# Shaping a nanobody against a bacterial DUF4248 protein

The site on this bacterial DUF4248 domain-containing protein posed a problem of mixed chemistry. Its helices and loops set aromatic and aliphatic side chains beside charges of both signs, so a binder had to cover greasy surface without leaving polar groups buried and unpaired.

The target sequence: MENSLNQNKVWGWGELALMYFPNISQKSATMQLLKWIRVSDELVGQLEKSGWHPGKKYLTPRQKDYIVGHLGEP

The starting nanobody: EVQLVESGGGLVQPGGSLRLSCAASGGTIDGNIVGWFRQAPGKEREFVAAILSSTGNTAYADSVKGRFTISADNSKNTAYLQMNSLKPEDTAVYYCAKSSPGSPIDWGQGTLVTVSS

The two are predicted to dock like this:
């Protein structure tokens, strides 16, 4: 999880979701993370402008940073 | 450091109502996302509801839409979950969670809701 030596790691969408919601299925974790994200119009806007949409398997480092910056570290 | 204290859980008959509270200290709910999750015995913890108090935007799990309402009172640094039309399936420990930019998510210790005849 900690990645100080790999600062630009590309994150799986499901990988990040399981960090926020461990010990459940990946399908459940991704659904829960999406519900949480959608509460913030600002975060949704940043993700959309950067090209992310539901169904994408991967997050760019910037997209991951938007999510963590709004929701807190998992 | 942030602490979240849930209250309002209890025993209620089907069709009844309860209001849960999540009082925050050591950090503000204003401008942050506060949410409720629940875990029934033998089941995965699941998202229930969340609110961004600065805008009033909310999100709900499909299983609770129309029955549960999340709200926040920034002056009391407290979020609420109004639970109406309760069903046995709503029986669970309910956890409050708060996002904290630059920090790990904060979790409460949980409050038990039992819906039973």
């Amino acid at each position: 999880m900690e990645n100080s030596l790999n600062q630009n790691k590309v994150w799986g969408w499901g990988e990040l979701a399981l960090m926020y919601f461990p010990n459940i299925s990946q399908k459940s974790a991704t659904m829960q993370l999406l519900k949480w994200i959608r509460v913030s119009d600002e975060l949704v806007g940043q993700l959309e402008k950067s090209g992310w949409h539901p169904g994408k398997k991967y997050l760019t480092p910037r997209q991951k940073d938007y999510i963590v910056g709004h929701l807190g570290e998992p | 450091e942030v602490q979240l204290v849930e209250s309002g859980g209890g025993l209620v008959q089907p069709g009844g109502s309860l209001r849960l509270s999540c009082a925050a200290s050591g950090g503000t709910i204003d401008g942050n996302i506060v949410g409720w999750f629940r875990q029934a015995p033998g089941k995965e913890r699941e998202f229930v509801a969340a609110i961004l108090s600065s805008t009033g935007n909310t999100a709900y799990a499909d299983s609770v839409k129309g029955r549960f309402t999340i709200s926040a009172d920034n002056s009391k640094n407290t979020a609420y979950l109004q639970m109406n039309s309760l069903k046995p399936e709503d029986t669970a420990v309910y956890y409050c969670a708060k996002s904290s930019p630059g920090s790990p998510i904060d979790w409460g210790q949980g409050t038990l809701v039992t819906v039973s005849s």

Residues are numbered sequentially along each chain, not by an antibody scheme. A script chose the substitutions, making each variant from the running best. All structures and binding effects here were computed, and would need experiments to confirm them.

1. The first variant changed the binder's serine 100 to tyrosine in CDR3, where the serine grazed the target's Leu71 and Gly72. Our model suggested that this hindered recognition of the target. The tyrosine only brushed the target's His70, apparently adding bulk without finding a surface to cover.

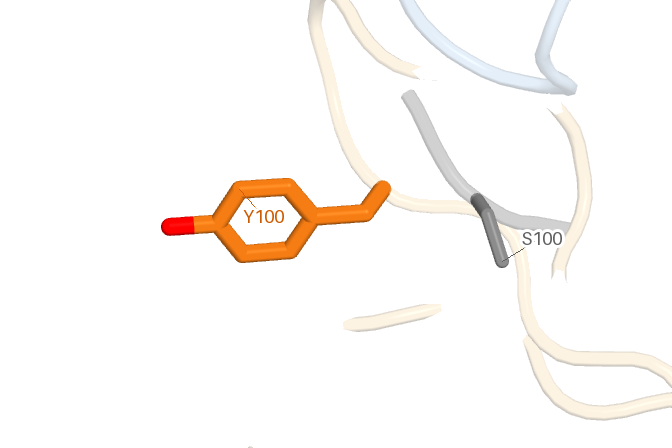
Serine 100 to tyrosine, with no target residue near enough to draw; close-ups show old side chains in gray, new ones in orange and target residues in blue. These views use one predicted model apiece and draw its polar contacts as dashes; only those that persist from model to model count as bonds in the text.

2. Next door, proline 101 went to tyrosine. The proline lightly touched the target's Gly69, His70 and Gly72. Set against the running best, this variant was predicted to bind about equally, and was not kept. The ring settled against Gly69 and His70, but the binder's Tyr60 lost its backbone hydrogen bond to the target's Lys35, perhaps cancelling the gain.

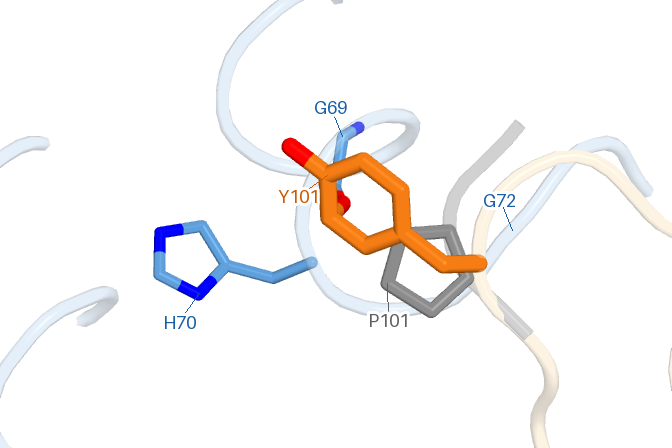
Proline 101 to tyrosine, beside the target's Gly69, His70 and Gly72.

3. In CDR1, isoleucine 33, which rested on the target's Trp36 and Val39, became arginine. Predicted binding was better, and this became the running best. Arginine kept both contacts, reached the target's Leu71 and hydrogen-bonded to the Trp36 backbone. Its long stem and polar tip probably suited this mixed patch, although contacts also shifted elsewhere, and the binder's Asp62 lost its salt bridge to the target's Lys35.

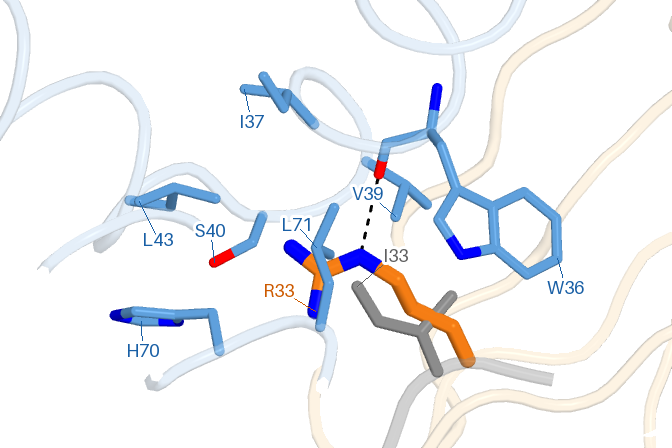
Isoleucine 33 to arginine, near the target's Trp36, Val39 and Leu71.

4. Changing arginine 33 to glutamate reversed the charge of the residue lying across the target's Trp36, Val39 and Leu71. The modelled complex formed less readily. Glutamate hydrogen-bonded to the target's Trp36 and His70, but gave up the backbone bond and the packing against Trp36 and Leu71. A shorter side chain that cannot donate to a carbonyl was probably a poor replacement.

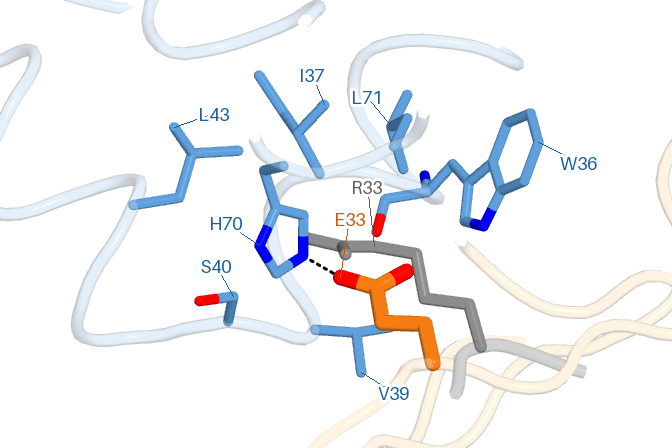
Arginine 33 to glutamate, near the target's Trp36, Val39, His70 and Leu71.

5. In CDR2, alanine 50 and isoleucine 51 both went to serine. The alanine sat against the target's Trp36, and the isoleucine skimmed its Val39. The pair seemed to diminish predicted affinity sharply. The binder adopted a different pose, with Ser50 still on Trp36 and Ser51 making no lasting contact. Lost hydrophobic character may have unsettled the loop, but neither substitution could be blamed individually.

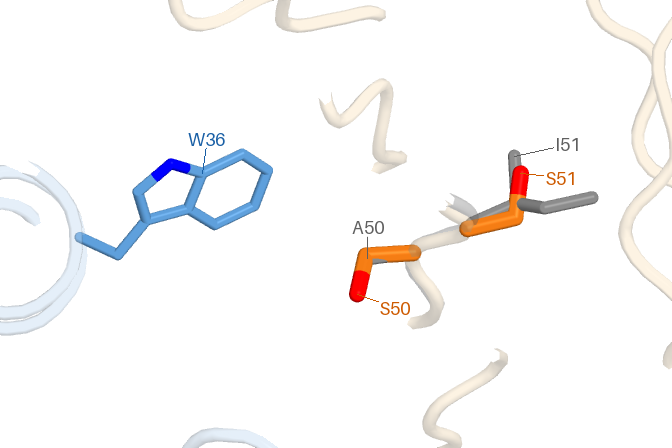
Alanine 50 and isoleucine 51 to serine, near the target's Trp36, with the old binder laid onto the new pose.

6. Alanine 59 to tyrosine in CDR2 came with serine 99 to valine in CDR3. The alanine grazed the target's Lys35 and Val39, while the serine hydrogen-bonded to its Trp36 and nestled against Trp36 and Leu71. Our model suggested that the pair severely hindered recognition. It could not place the binder reliably, leaving no new contacts to interpret.

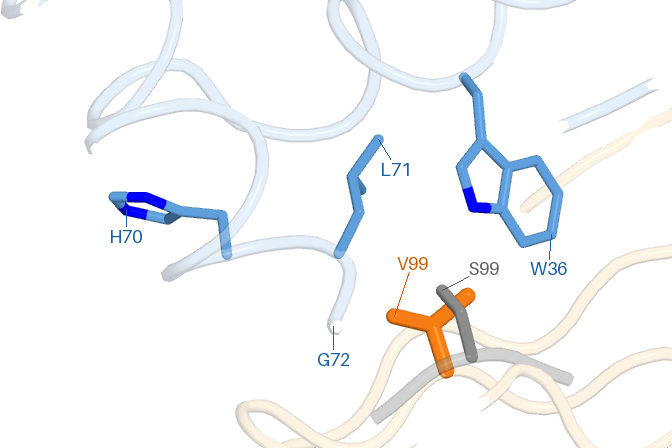
Serine 99 to valine, near the target's Trp36, His70, Leu71 and Gly72.

7. Serine 99 to threonine added a methyl group to the residue bonded to the target's Trp36. This variant was predicted to be a far weaker binder than the running best. Threonine still touched the target's Trp36 and Leu71, but the hydrogen bond was gone. The branch likely kept the hydroxyl from lining up in a tight space.

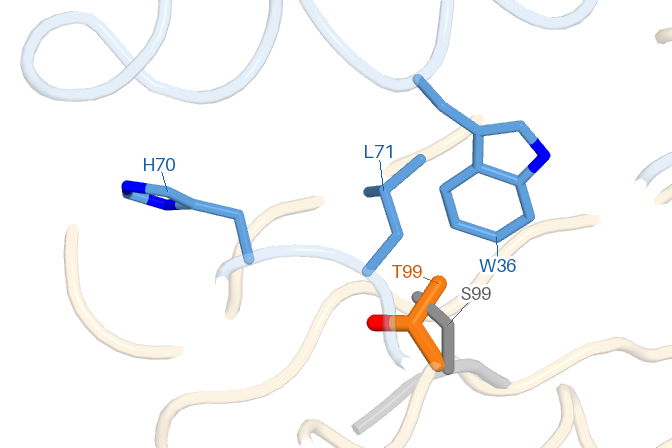
Serine 99 to threonine, near the target's Trp36, His70 and Leu71.

8. Arginine 33 to methionine was paired with isoleucine 51 to phenylalanine. The arginine held the target's Trp36 backbone, and the isoleucine just reached its Val39. Computed binding was much worse. Methionine covered similar surface without the hydrogen bond, and phenylalanine added no contact. The missing bond may have mattered, though the larger residue at 51 could also have disturbed CDR2.

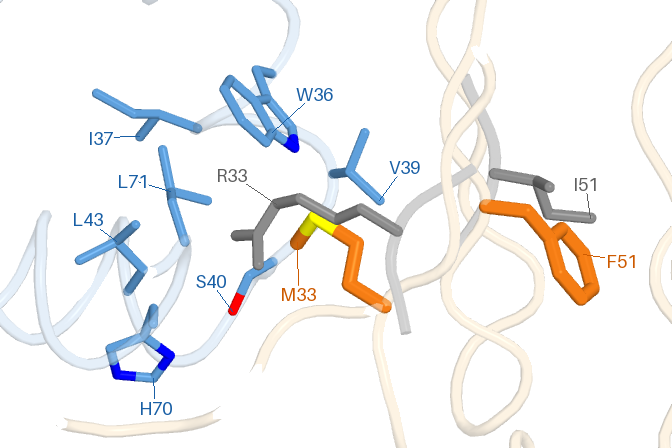
Arginine 33 to methionine and isoleucine 51 to phenylalanine, near the target's Trp36, Val39 and Leu71.

9. Leucine 52, a CDR2 residue lying against the target's Val39 and Ser40, became aspartate. The complex was predicted to form far less readily. Aspartate kept only the Val39 contact. Trading a hydrophobic side chain for a carboxylate probably sacrificed packing and left a charge partly shielded from water.

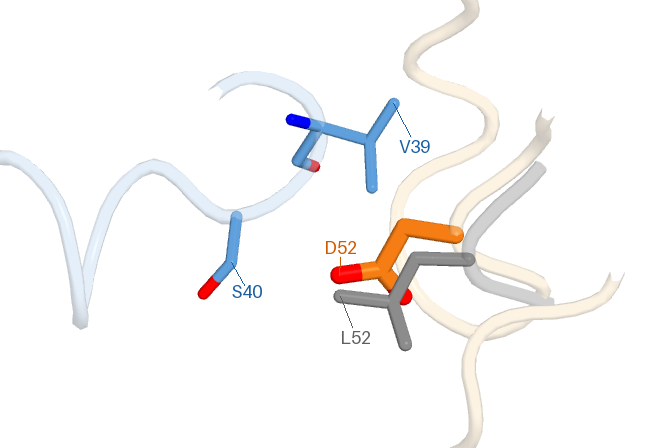
Leucine 52 to aspartate, beside the target's Val39 and Ser40.

10. Alanine 59, in only glancing contact with the target's Lys35 and Val39, went to isoleucine. This seemed to enhance predicted affinity, and the variant became the running best. Isoleucine fitted against the target's Lys35, Arg38 and Val39, and the binder's Arg33 gained a hydrogen bond to the target's Ile37 backbone. Lysine and arginine have greasy stems, and isoleucine likely filled a gap between them and the valine.

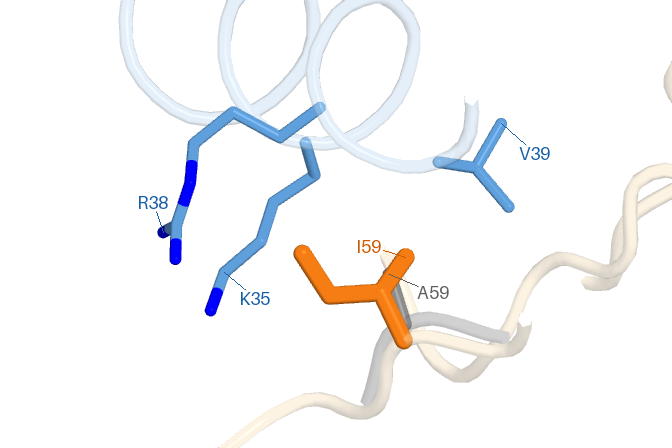
Alanine 59 to isoleucine, among the target's Lys35, Arg38 and Val39.

11. Arginine 33 to lysine came with isoleucine 59 to aspartate. The arginine bonded to the backbone of the target's Trp36 and Ile37, and the isoleucine covered its Lys35, Arg38 and Val39. Our model suggested that recognition was greatly hindered. Lysine made neither backbone bond, and aspartate traded the packing for a salt bridge with Lys35. That charge pair apparently could not repay the combined losses.

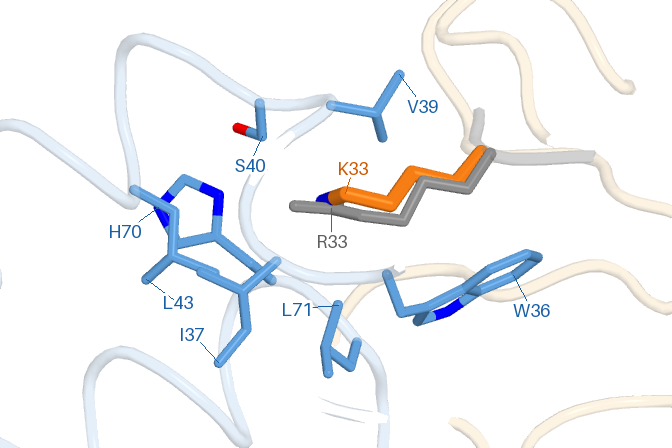
Arginine 33 to lysine, near the target's Trp36, Ile37, Val39 and Leu71.

12. Serine 99 to valine, now on its own, replaced the hydroxyl bonded to the target's Trp36. Against the running best, this was a far weaker binder in the model, and no trustworthy complex emerged. Valine alone could therefore account for the outcome of variant 6, leaving tyrosine at 59 unjudged. Together with threonine, it suggested that position 99 needed a small, unbranched hydrogen-bonding partner.

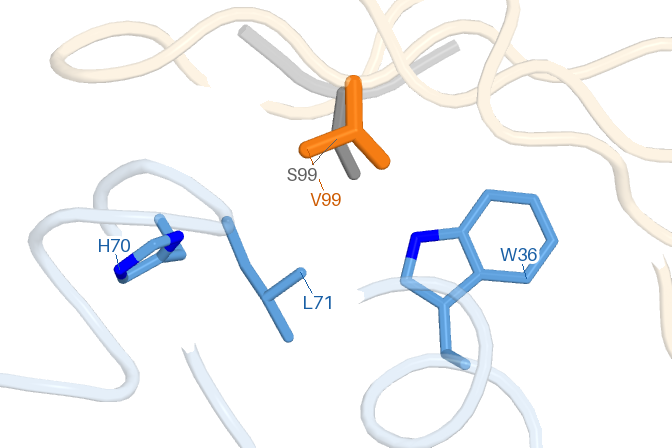
Serine 99 to valine, near the target's Trp36, His70 and Leu71.

13. Asparagine 57 to tryptophan in CDR2 accompanied proline 101 to glycine. The asparagine hydrogen-bonded to the target's Val39 backbone and Asp41, while the proline skirted its Gly69, His70 and Gly72. Predicted binding was much worse. Tryptophan leaned on the target's Ser40 and Asp41 without those bonds, and glycine made only faint contacts. Lost bonds, a floppier CDR3 or both could have been responsible.

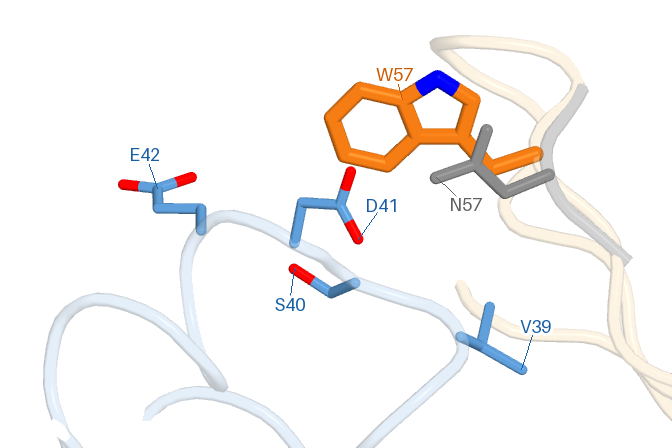
Asparagine 57 to tryptophan, near the target's Val39, Ser40, Asp41 and Glu42.

14. Arginine 33, with its bonds to the backbone of the target's Trp36 and Ile37, went to phenylalanine. The modelled complex formed much less readily. The ring spread over the target's Trp36, Val39, Ser40, His70 and Leu71, but could not donate hydrogen bonds. Broad coverage seemed no substitute for arginine's polar tip.

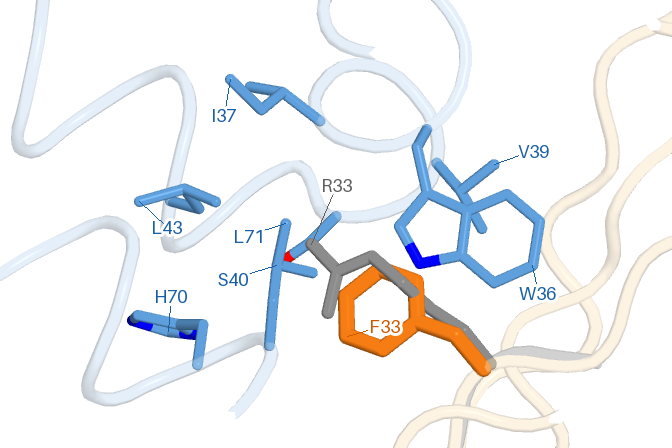
Arginine 33 to phenylalanine, near the target's Trp36, Val39, Ser40, His70 and Leu71.

15. Threonine 58 to serine in CDR2 joined glycine 102 to leucine in CDR3. The old residues brushed the target's Val39 and Gly72, respectively. The pair seemed to leave predicted affinity roughly intact, and was not carried forward. Serine still brushed Val39, and leucine found no stable partner. Hydrogen bonds were lost at the binder's Asn57 and Ser103 and gained at its Ser100, with little apparent net effect.

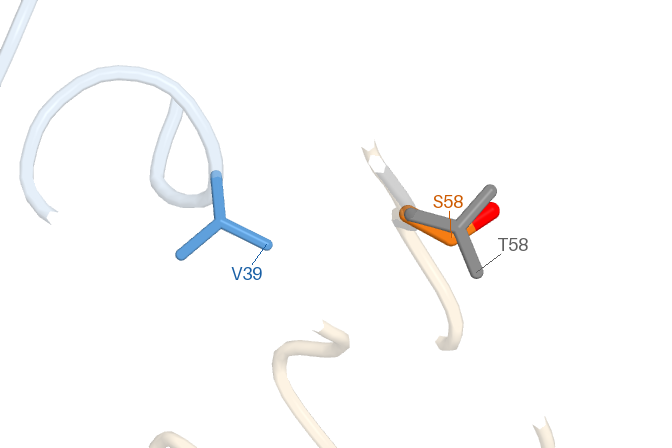
Threonine 58 to serine, beside the target's Val39.

16. Leucine 52 to threonine shortened the side chain covering the target's Val39 and Ser40. Our model suggested that this hindered recognition. Threonine hydrogen-bonded to the Val39 backbone but lost the packing. As with aspartate, a small polar group seemed to be worth less here than leucine's hydrophobic bulk.

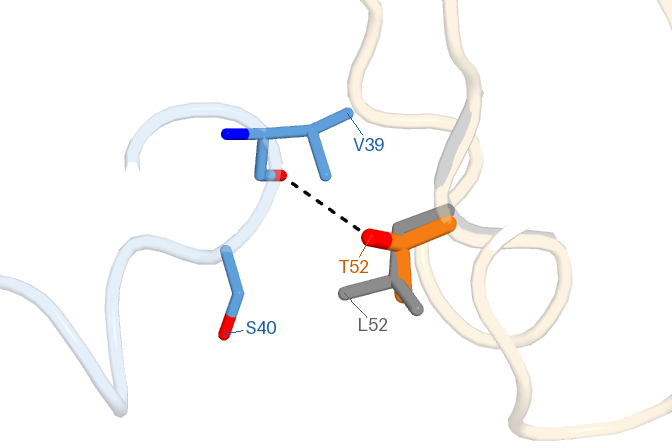
Leucine 52 to threonine, beside the target's Val39 and Ser40.

17. Aspartate 30 to serine in CDR1 came with proline 104 to lysine in CDR3. The aspartate had no consistent contact with the target, and the proline grazed its Glu73. This variant was predicted to bind more strongly than the running best, and replaced it. Ser30 stayed clear of the target, while Lys104 lay against Glu73 without a defined salt bridge. Closer contact or a more positive overall charge may have helped, but neither substitution was tested alone.

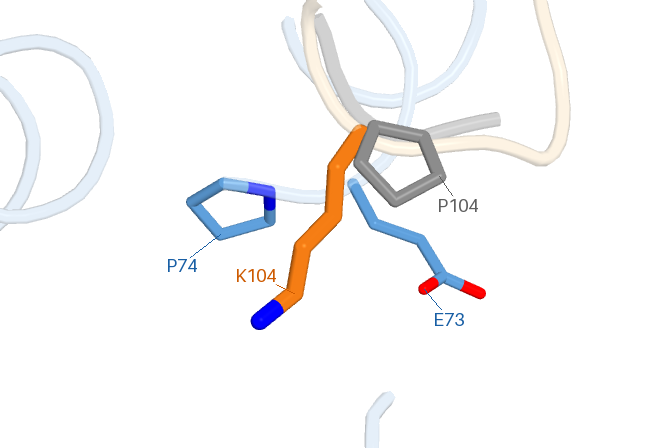
Proline 104 to lysine, beside the target's Glu73 and Pro74.

Variant 17 was the overall best, carrying Ser30, Arg33, Ile59 and Lys104. Its interface was modelled with confidence, and its predicted binding was far better than that of the starting nanobody.

The final sequence: EVQLVESGGGLVQPGGSLRLSCAASGGTISGNRVGWFRQAPGKEREFVAAILSSTGNTIYADSVKGRFTISADNSKNTAYLQMNSLKPEDTAVYYCAKSSPGSKIDWGQGTLVTVSS

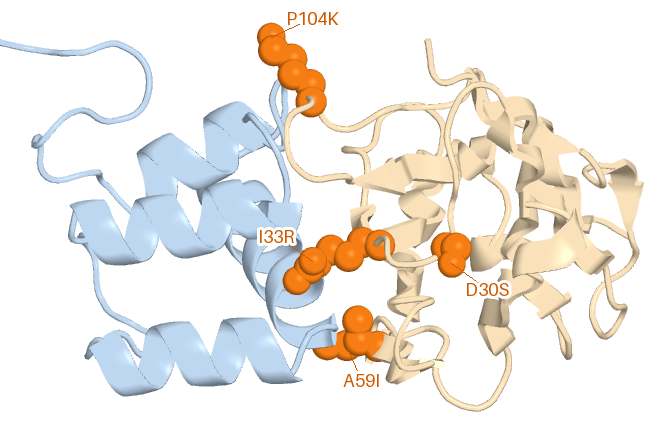
The whole final complex, with the target in pale blue, the binder in pale orange and side chains that differ from the start as orange spheres.

The predictions favored a binder built around the target's Trp36, Val39 and Leu71. On the binder, they favored arginine at 33 to combine packing with backbone hydrogen bonding, a small serine at 99 to bond with Trp36, and aliphatic side chains at 52 and 59 to flank Val39. Asparagine at 57 and lysine at 104 belonged to the best design, on less direct evidence. The unvaried framework residues Phe37, Glu44, Arg45, Phe47, Tyr60 and Trp107, along with Ile105 in CDR3, completed the interface.

The predictions argued against branching at 99, small polar or acidic residues at 52, and acidic or purely hydrophobic residues at 33, while tyrosines at 100 or 101 brought no benefit. Overall, they favored filling hydrophobic gaps while preserving the hydrogen bonds around the target's Trp36.